The binder covers a largely hydrophobic helical surface and a neighboring loop on a Rap1a immunity protein domain-containing protein from an unclassified Pseudomonas.

Target sequence: MKAWTIGTGLLIFAVSGNALAMDGNGLLKACQGAVRFSDTRVMDDEFSSGYCFGVLQTVGEMMVVINPILKPEKQVCAPKGMTNEQAARITVKYLKENPSKLHQDGSSLVVFALLDSYPCMPNH

Starting nanobody (VHH): QVQLVESGGGLVQAGGSLRLSCAASGSIYRFSYMGWYRQAPGKQREVVATSVLGGFTIYADSVKGRFTISRDNDKNTVDLQMNNLKPEDTADYYCRAERREYDWNYIGYWGQGTQVTVSS

Numbering runs sequentially along each chain, with no antibody scheme. At the start, binder Y33, V47, V52, F56 and I58 cover target M62, V64, V65 and I69. In the binder's CDR3 loop, R100 pairs with target E61, and W104 sits in a pocket that includes target L56, M82, A87 and L114. All structures and binding effects here are model predictions, and experiments might show otherwise.

## Round 1: Y106W

Binder Y106, in CDR3, rests against target V64. Y106W is flagged as probably binding more tightly than the starting design in the model. Tryptophan reaches target G60 and E61 as well as V64, so its larger ring likely helps by covering more of the helix. This becomes the baseline.

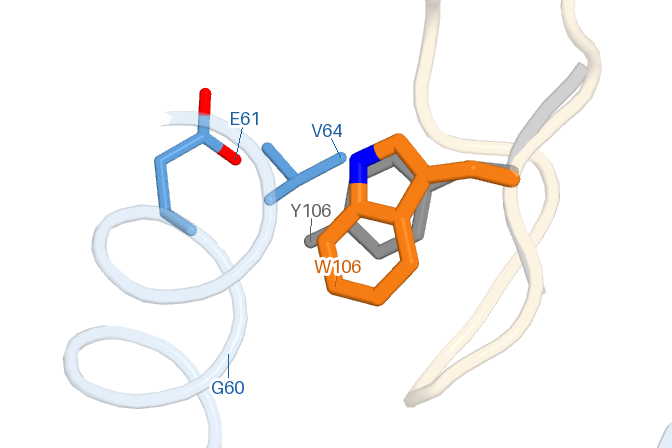
Y106W beside target G60, E61 and V64, with the old side chain gray, the new one orange and target residues blue. Here and below, any dashes link polar atoms that lie close in one sampled model; only those that persist from model to model count as bonds in the text.

## Round 2: N105D

Binder N105, in CDR3, hydrogen-bonds to the backbone of target G81 and M82. The model suggests that N105D leaves affinity lower than before, so the baseline stands. Aspartate touches target K80 and keeps the G81 bond but loses the M82 bond, perhaps because this pose uses asparagine's ability to donate hydrogen bonds.

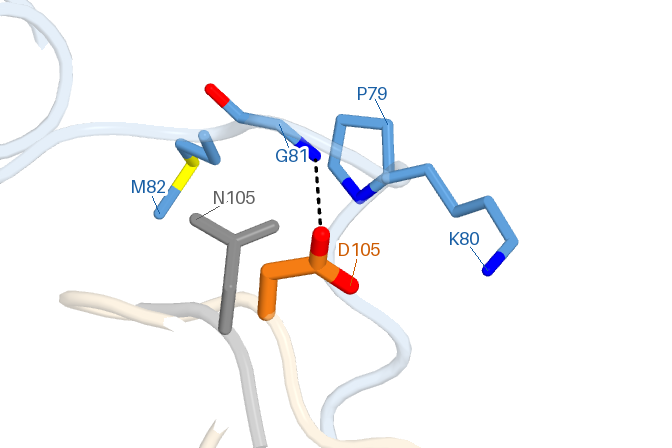
N105D beside target P79, K80, G81 and M82.

## Round 3: R100T+D103T+N105V+W106V

In CDR3, binder R100 contacts target Q57 and E61, D103 meets target T83 and N84, N105 bonds to the target loop, and W106 covers the helix. Taken as a set, R100T+D103T+N105V+W106V appears to strongly disfavor predicted binding and is dropped. No reliable pose emerges. Losing a salt bridge, polar groups and a large ring together may be too much.

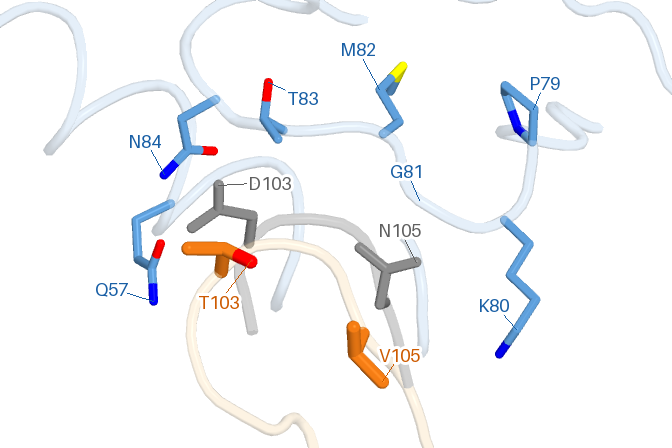
D103T+N105V laid onto the earlier pose, near target Q57 and P79 through N84.

## Round 4: S32F

Binder S32, in CDR1, hydrogen-bonds to target E61. Adding S32F is expected to make binding tighter. Phenylalanine lies against target E61, V64 and V65, and binder Y33 regains contact with V64. In this pose, the added nonpolar contact seems to outweigh the lost bond. S32F joins the baseline.

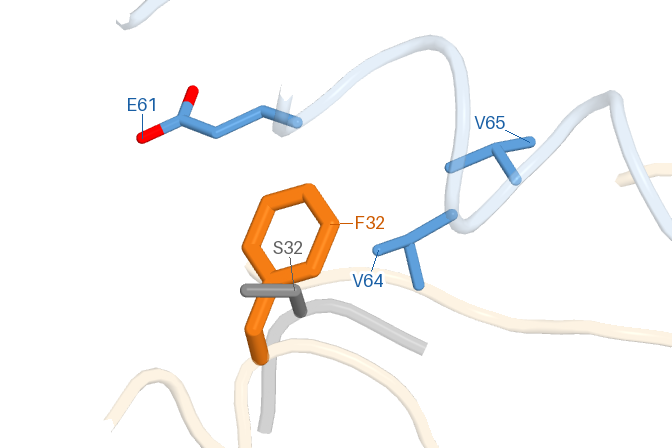
S32F beside target E61, V64 and V65.

## Round 5: E98K

Binder E98, in CDR3, only grazes target V64. For predicted binding, E98K is very harmful, and the baseline stays. The model cannot place the variant with confidence. Charge reversal might unsettle CDR3 in this background, but the old contact does not explain so large a loss.

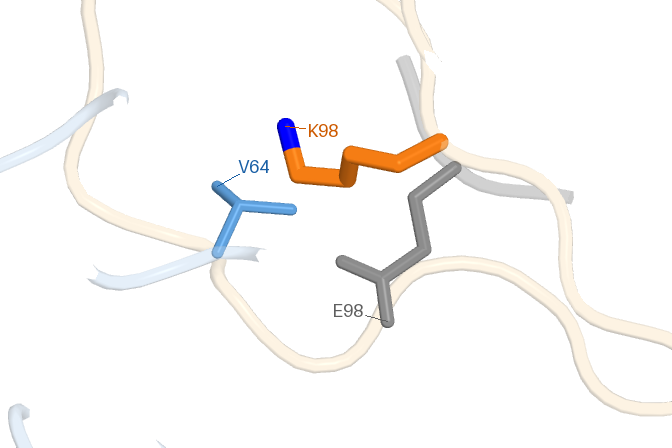
E98K beside target V64.

## Round 6: I107V

Binder I107, in CDR3, has no lasting contact with the target. I107V is flagged as probably indistinguishable from the baseline in predicted binding. Valine also stays clear, which likely explains the tolerance, although binder F56 loses contact with target V65. Isoleucine is retained.

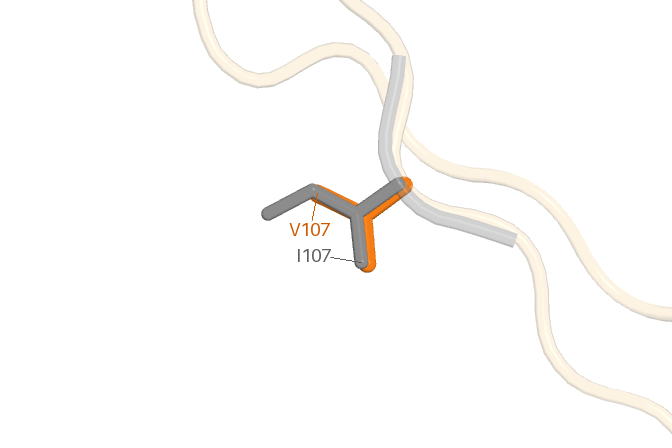
I107V, with no target residue close enough to draw.

## Round 7: F32Y+Y33W+F56W+R100T

Binder F32 and Y33 in CDR1 and F56 in CDR2 together cover target E61, V64 and V65, while binder R100 holds target Q57 and E61. The model suggests that F32Y+Y33W+F56W+R100T leaves affinity far lower, and the set is discarded. With no dependable pose, crowding by larger rings and loss of the salt bridge are both plausible causes.

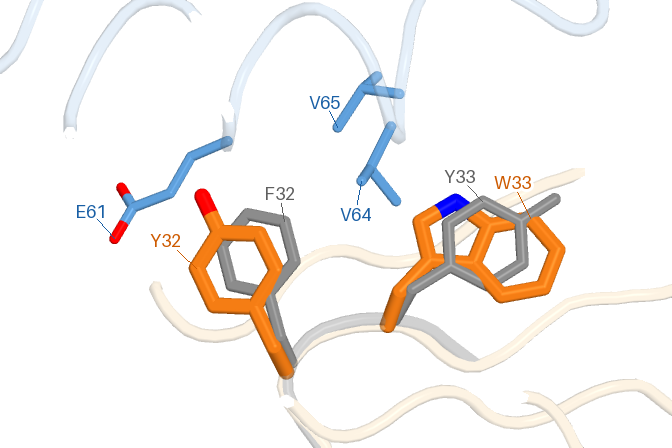
F32Y+Y33W laid onto the earlier pose, beside target E61, V64 and V65.

## Round 8: Y33L

Binder Y33 leans on target V64. Taken on its own, Y33L appears to favor binding in the model. Leucine touches both target V64 and V65, while binder F56 lets go of V65. A branched aliphatic side chain probably fits the adjacent valines better than a flat ring. Y33L enters the baseline.

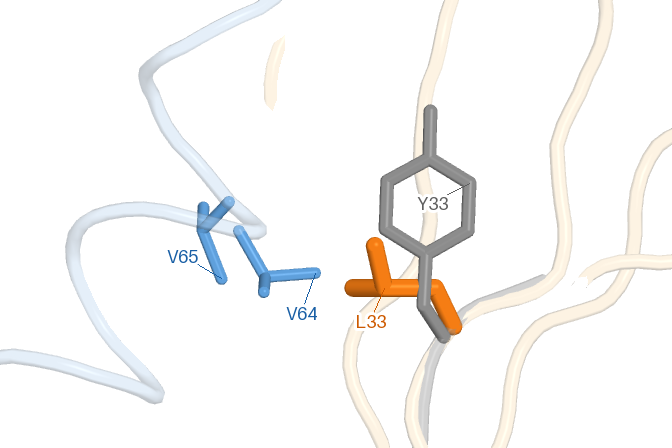
Y33L beside target V64 and V65.

## Round 9: Y102S+W104N+N105H+W106F

In CDR3, binder Y102 brushes target G81, W104 fills the pocket, N105 bonds to the target loop, and W106 covers target E61 and V64. Adding Y102S+W104N+N105H+W106F is expected to weaken binding, so the baseline holds. Binder N104 keeps hydrogen bonds to target M82 and N84 but gives up most pocket contacts, and binder H105 loses its bonds to the loop. The emptied pocket is a likely cost, though it is not tested alone.

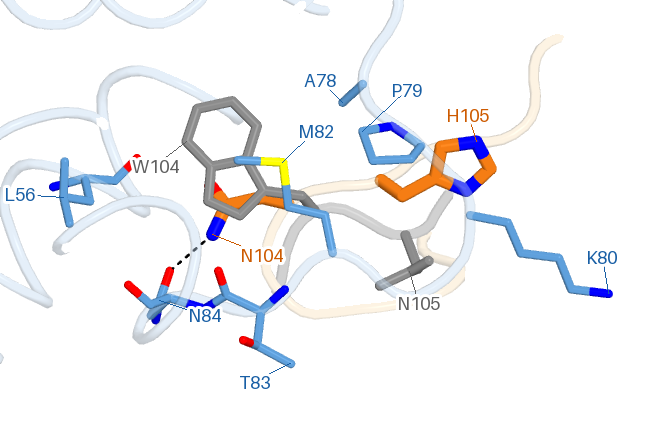
W104N+N105H with target residues including L56, K80, M82 and N84.

## Round 10: F32S+E98K+D103E+N105D

Binder F32 touches target E61 and V65, E98 skims target V64, and D103 and N105 bond to the target backbone at G81, M82 and N84. For predicted binding, F32S+E98K+D103E+N105D is beneficial, and all four substitutions pass into the baseline.

The pose shifts. Binder K98 lies against target V64, D105 forms a salt bridge with target K80, and framework Y37 engages target V65 and I69. Binder S32 and E103 make little or no contact. E98K and N105D each fared worse alone, so their value probably depends on the surrounding sequence and pose; no single substitution can take the credit.

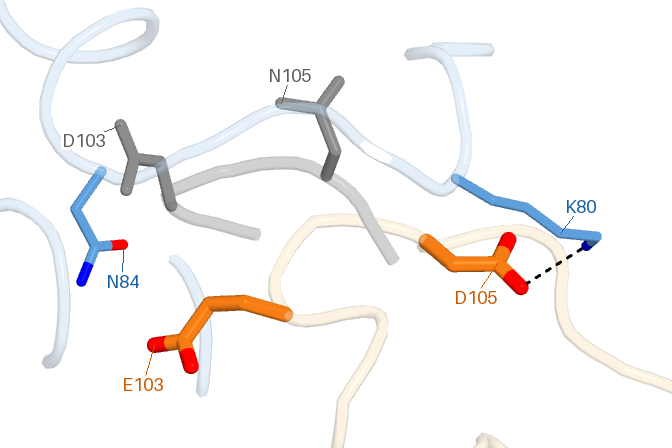
N105D+D103E beside target K80 and N84, with the old binder laid onto the new pose.

## Round 11: L33F+I58R+Y102M+D105E

Binder L33 spans target V64 and V65, I58 in CDR2 touches target V65, and Y102 and D105 both meet target K80. L33F+I58R+Y102M+D105E is flagged as probably binding far more loosely in the model, and is set aside. No trustworthy pose results. Bulk and charge near the valines, or a disturbed salt bridge, could be responsible.

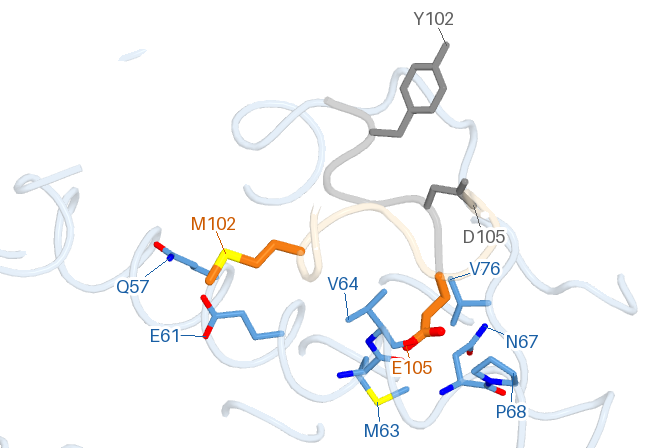
Y102M+D105E laid onto the earlier pose, with target residues including E61, V64, N67 and V76.

## Round 12: L33Y

Binder L33 contacts target V64 and V65. The model suggests that the reversion L33Y lowers affinity, so leucine stays. Tyrosine retains only target V65, which binder T50 now also touches. In both poses tyrosine reaches just one valine, which suggests that spanning the pair matters.

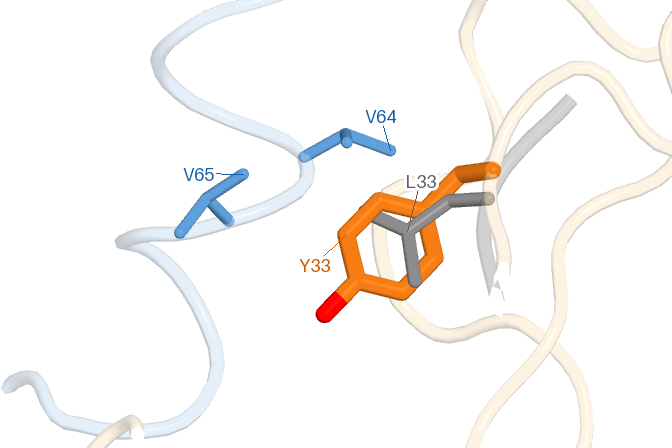
L33Y beside target V64 and V65.

## Round 13: W106Y

Binder W106 now nestles among target G60, M63, V64, N67, V76 and L114. In isolation, W106Y appears to disfavor predicted binding, and tryptophan is kept. Tyrosine loses target L114 and a hydrogen bond to N67, and the salt bridge to target K80 also disappears. The smaller ring probably fills this site less completely.

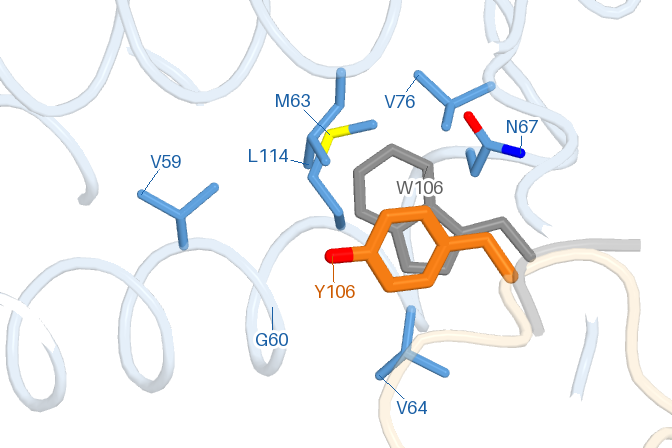
W106Y among target V59, G60, M63, V64, N67, V76 and L114.

## Round 14: D105W

Binder D105 pairs with target K80. Introducing D105W is expected to make binding much weaker, leaving the baseline unchanged. The model settles on no clear pose. Tryptophan cannot form the salt bridge, and its bulk may fit poorly beside the target loop.

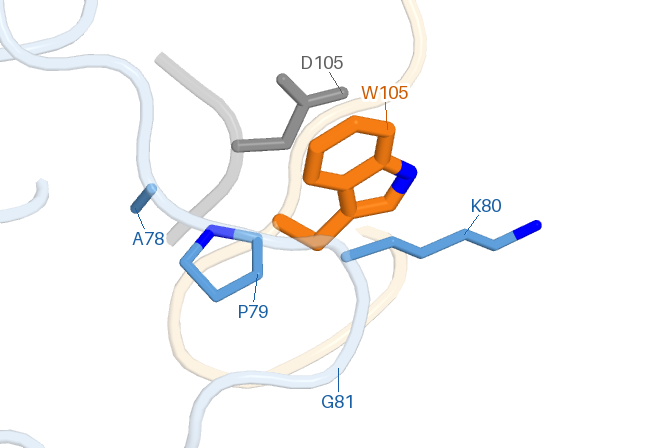
D105W beside target A78, P79, K80 and G81.

## Round 15: Y102S

Binder Y102 lies against target K80. For modelled binding, Y102S is harmful and is not kept. Serine still touches K80 and adds a hydrogen bond to its backbone, but this apparently cannot replace a broad ring against the lysine.

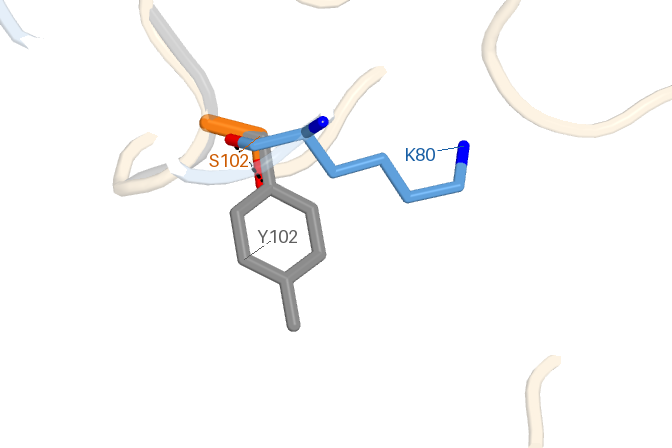
Y102S beside target K80.

## Round 16: I28T+V52A+I58V+I107E

Binder I28 in CDR1 and V52 in CDR2 make no persistent contact, while I58 touches target V65 and I107 now touches target C77. I28T+V52A+I58V+I107E is flagged as probably much looser in predicted binding, and is rejected. Binder V58 touches target W4 instead, E107 disengages, and V47 loses target I69. Reduced hydrophobic contact is a likely cause, though the substitutions cannot be separated.

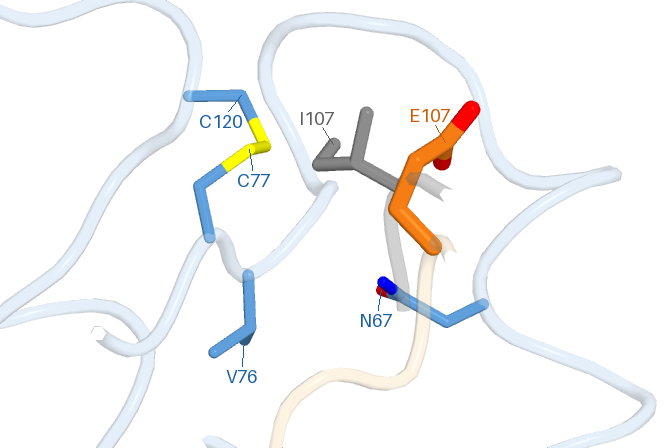
I107E near target N67, V76, C77 and C120.

## Round 17: Y102P

Binder Y102 has target K80 as its one partner. The model suggests that Y102P leaves affinity far lower, so tyrosine remains. Proline still touches K80, but binder D105 loses its salt bridge, L33 loses target V64, and W106 loses target L114. These scattered losses suggest that proline's constrained backbone distorts CDR3.

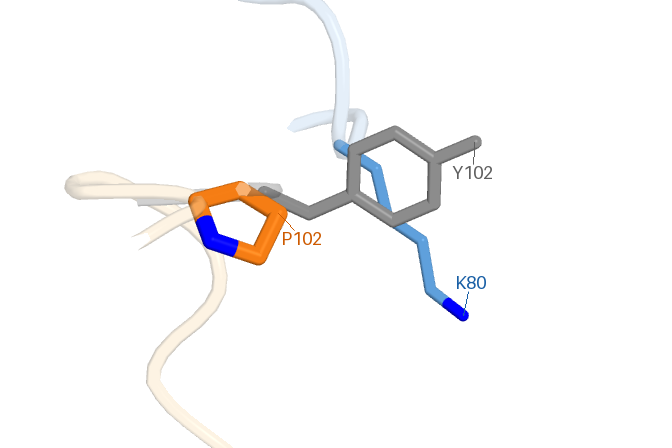
Y102P beside target K80.

## The resulting design

The best design is the baseline from round 10, carrying Y33L+E98K+D103E+N105D+Y106W, with position 32 back to serine. It is predicted to bind far better than the start, with a confidently modelled interface.

Final sequence: QVQLVESGGGLVQAGGSLRLSCAASGSIYRFSLMGWYRQAPGKQREVVATSVLGGFTIYADSVKGRFTISRDNDKNTVDLQMNNLKPEDTADYYCRAKRREYEWDWIGYWGQGTQVTVSS

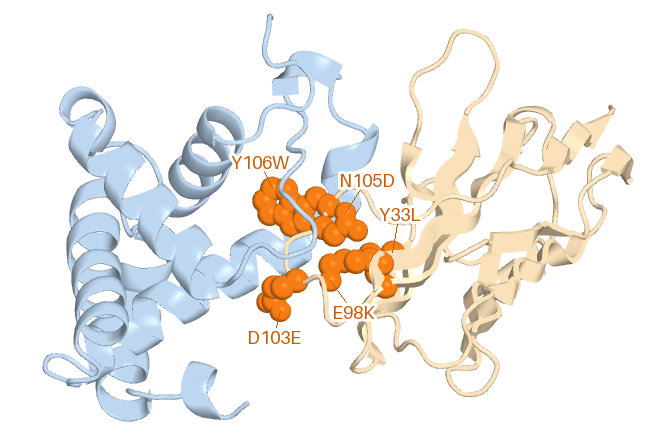
The final complex, with the target pale blue, the binder pale orange and side chains that differ from the start as orange spheres.

## What this target wants

The predictions favor broad hydrophobic coverage built around two binder tryptophans: W104 against target L56, M82, A87 and L114, and W106 against target M63, V64, N67 and V76. At binder position 33, leucine suits the target's two valines better than tyrosine. Binder I58 and framework Y37, R45, V47 and W110 extend the coverage over target V65, P68 and I69. Along the target loop, the final pose favors an aromatic ring at binder position 102 and aspartate at 105, both against target K80, with binder I107 on target C77.

The predictions argue against proline or serine at binder position 102, tryptophan at 105, a smaller ring at 106, and sets of substitutions that strip away hydrophobic contact. Charge changes need judging in context, since binder K98 and D105 are each disfavored alone in the earlier pose, yet both belong to the best design.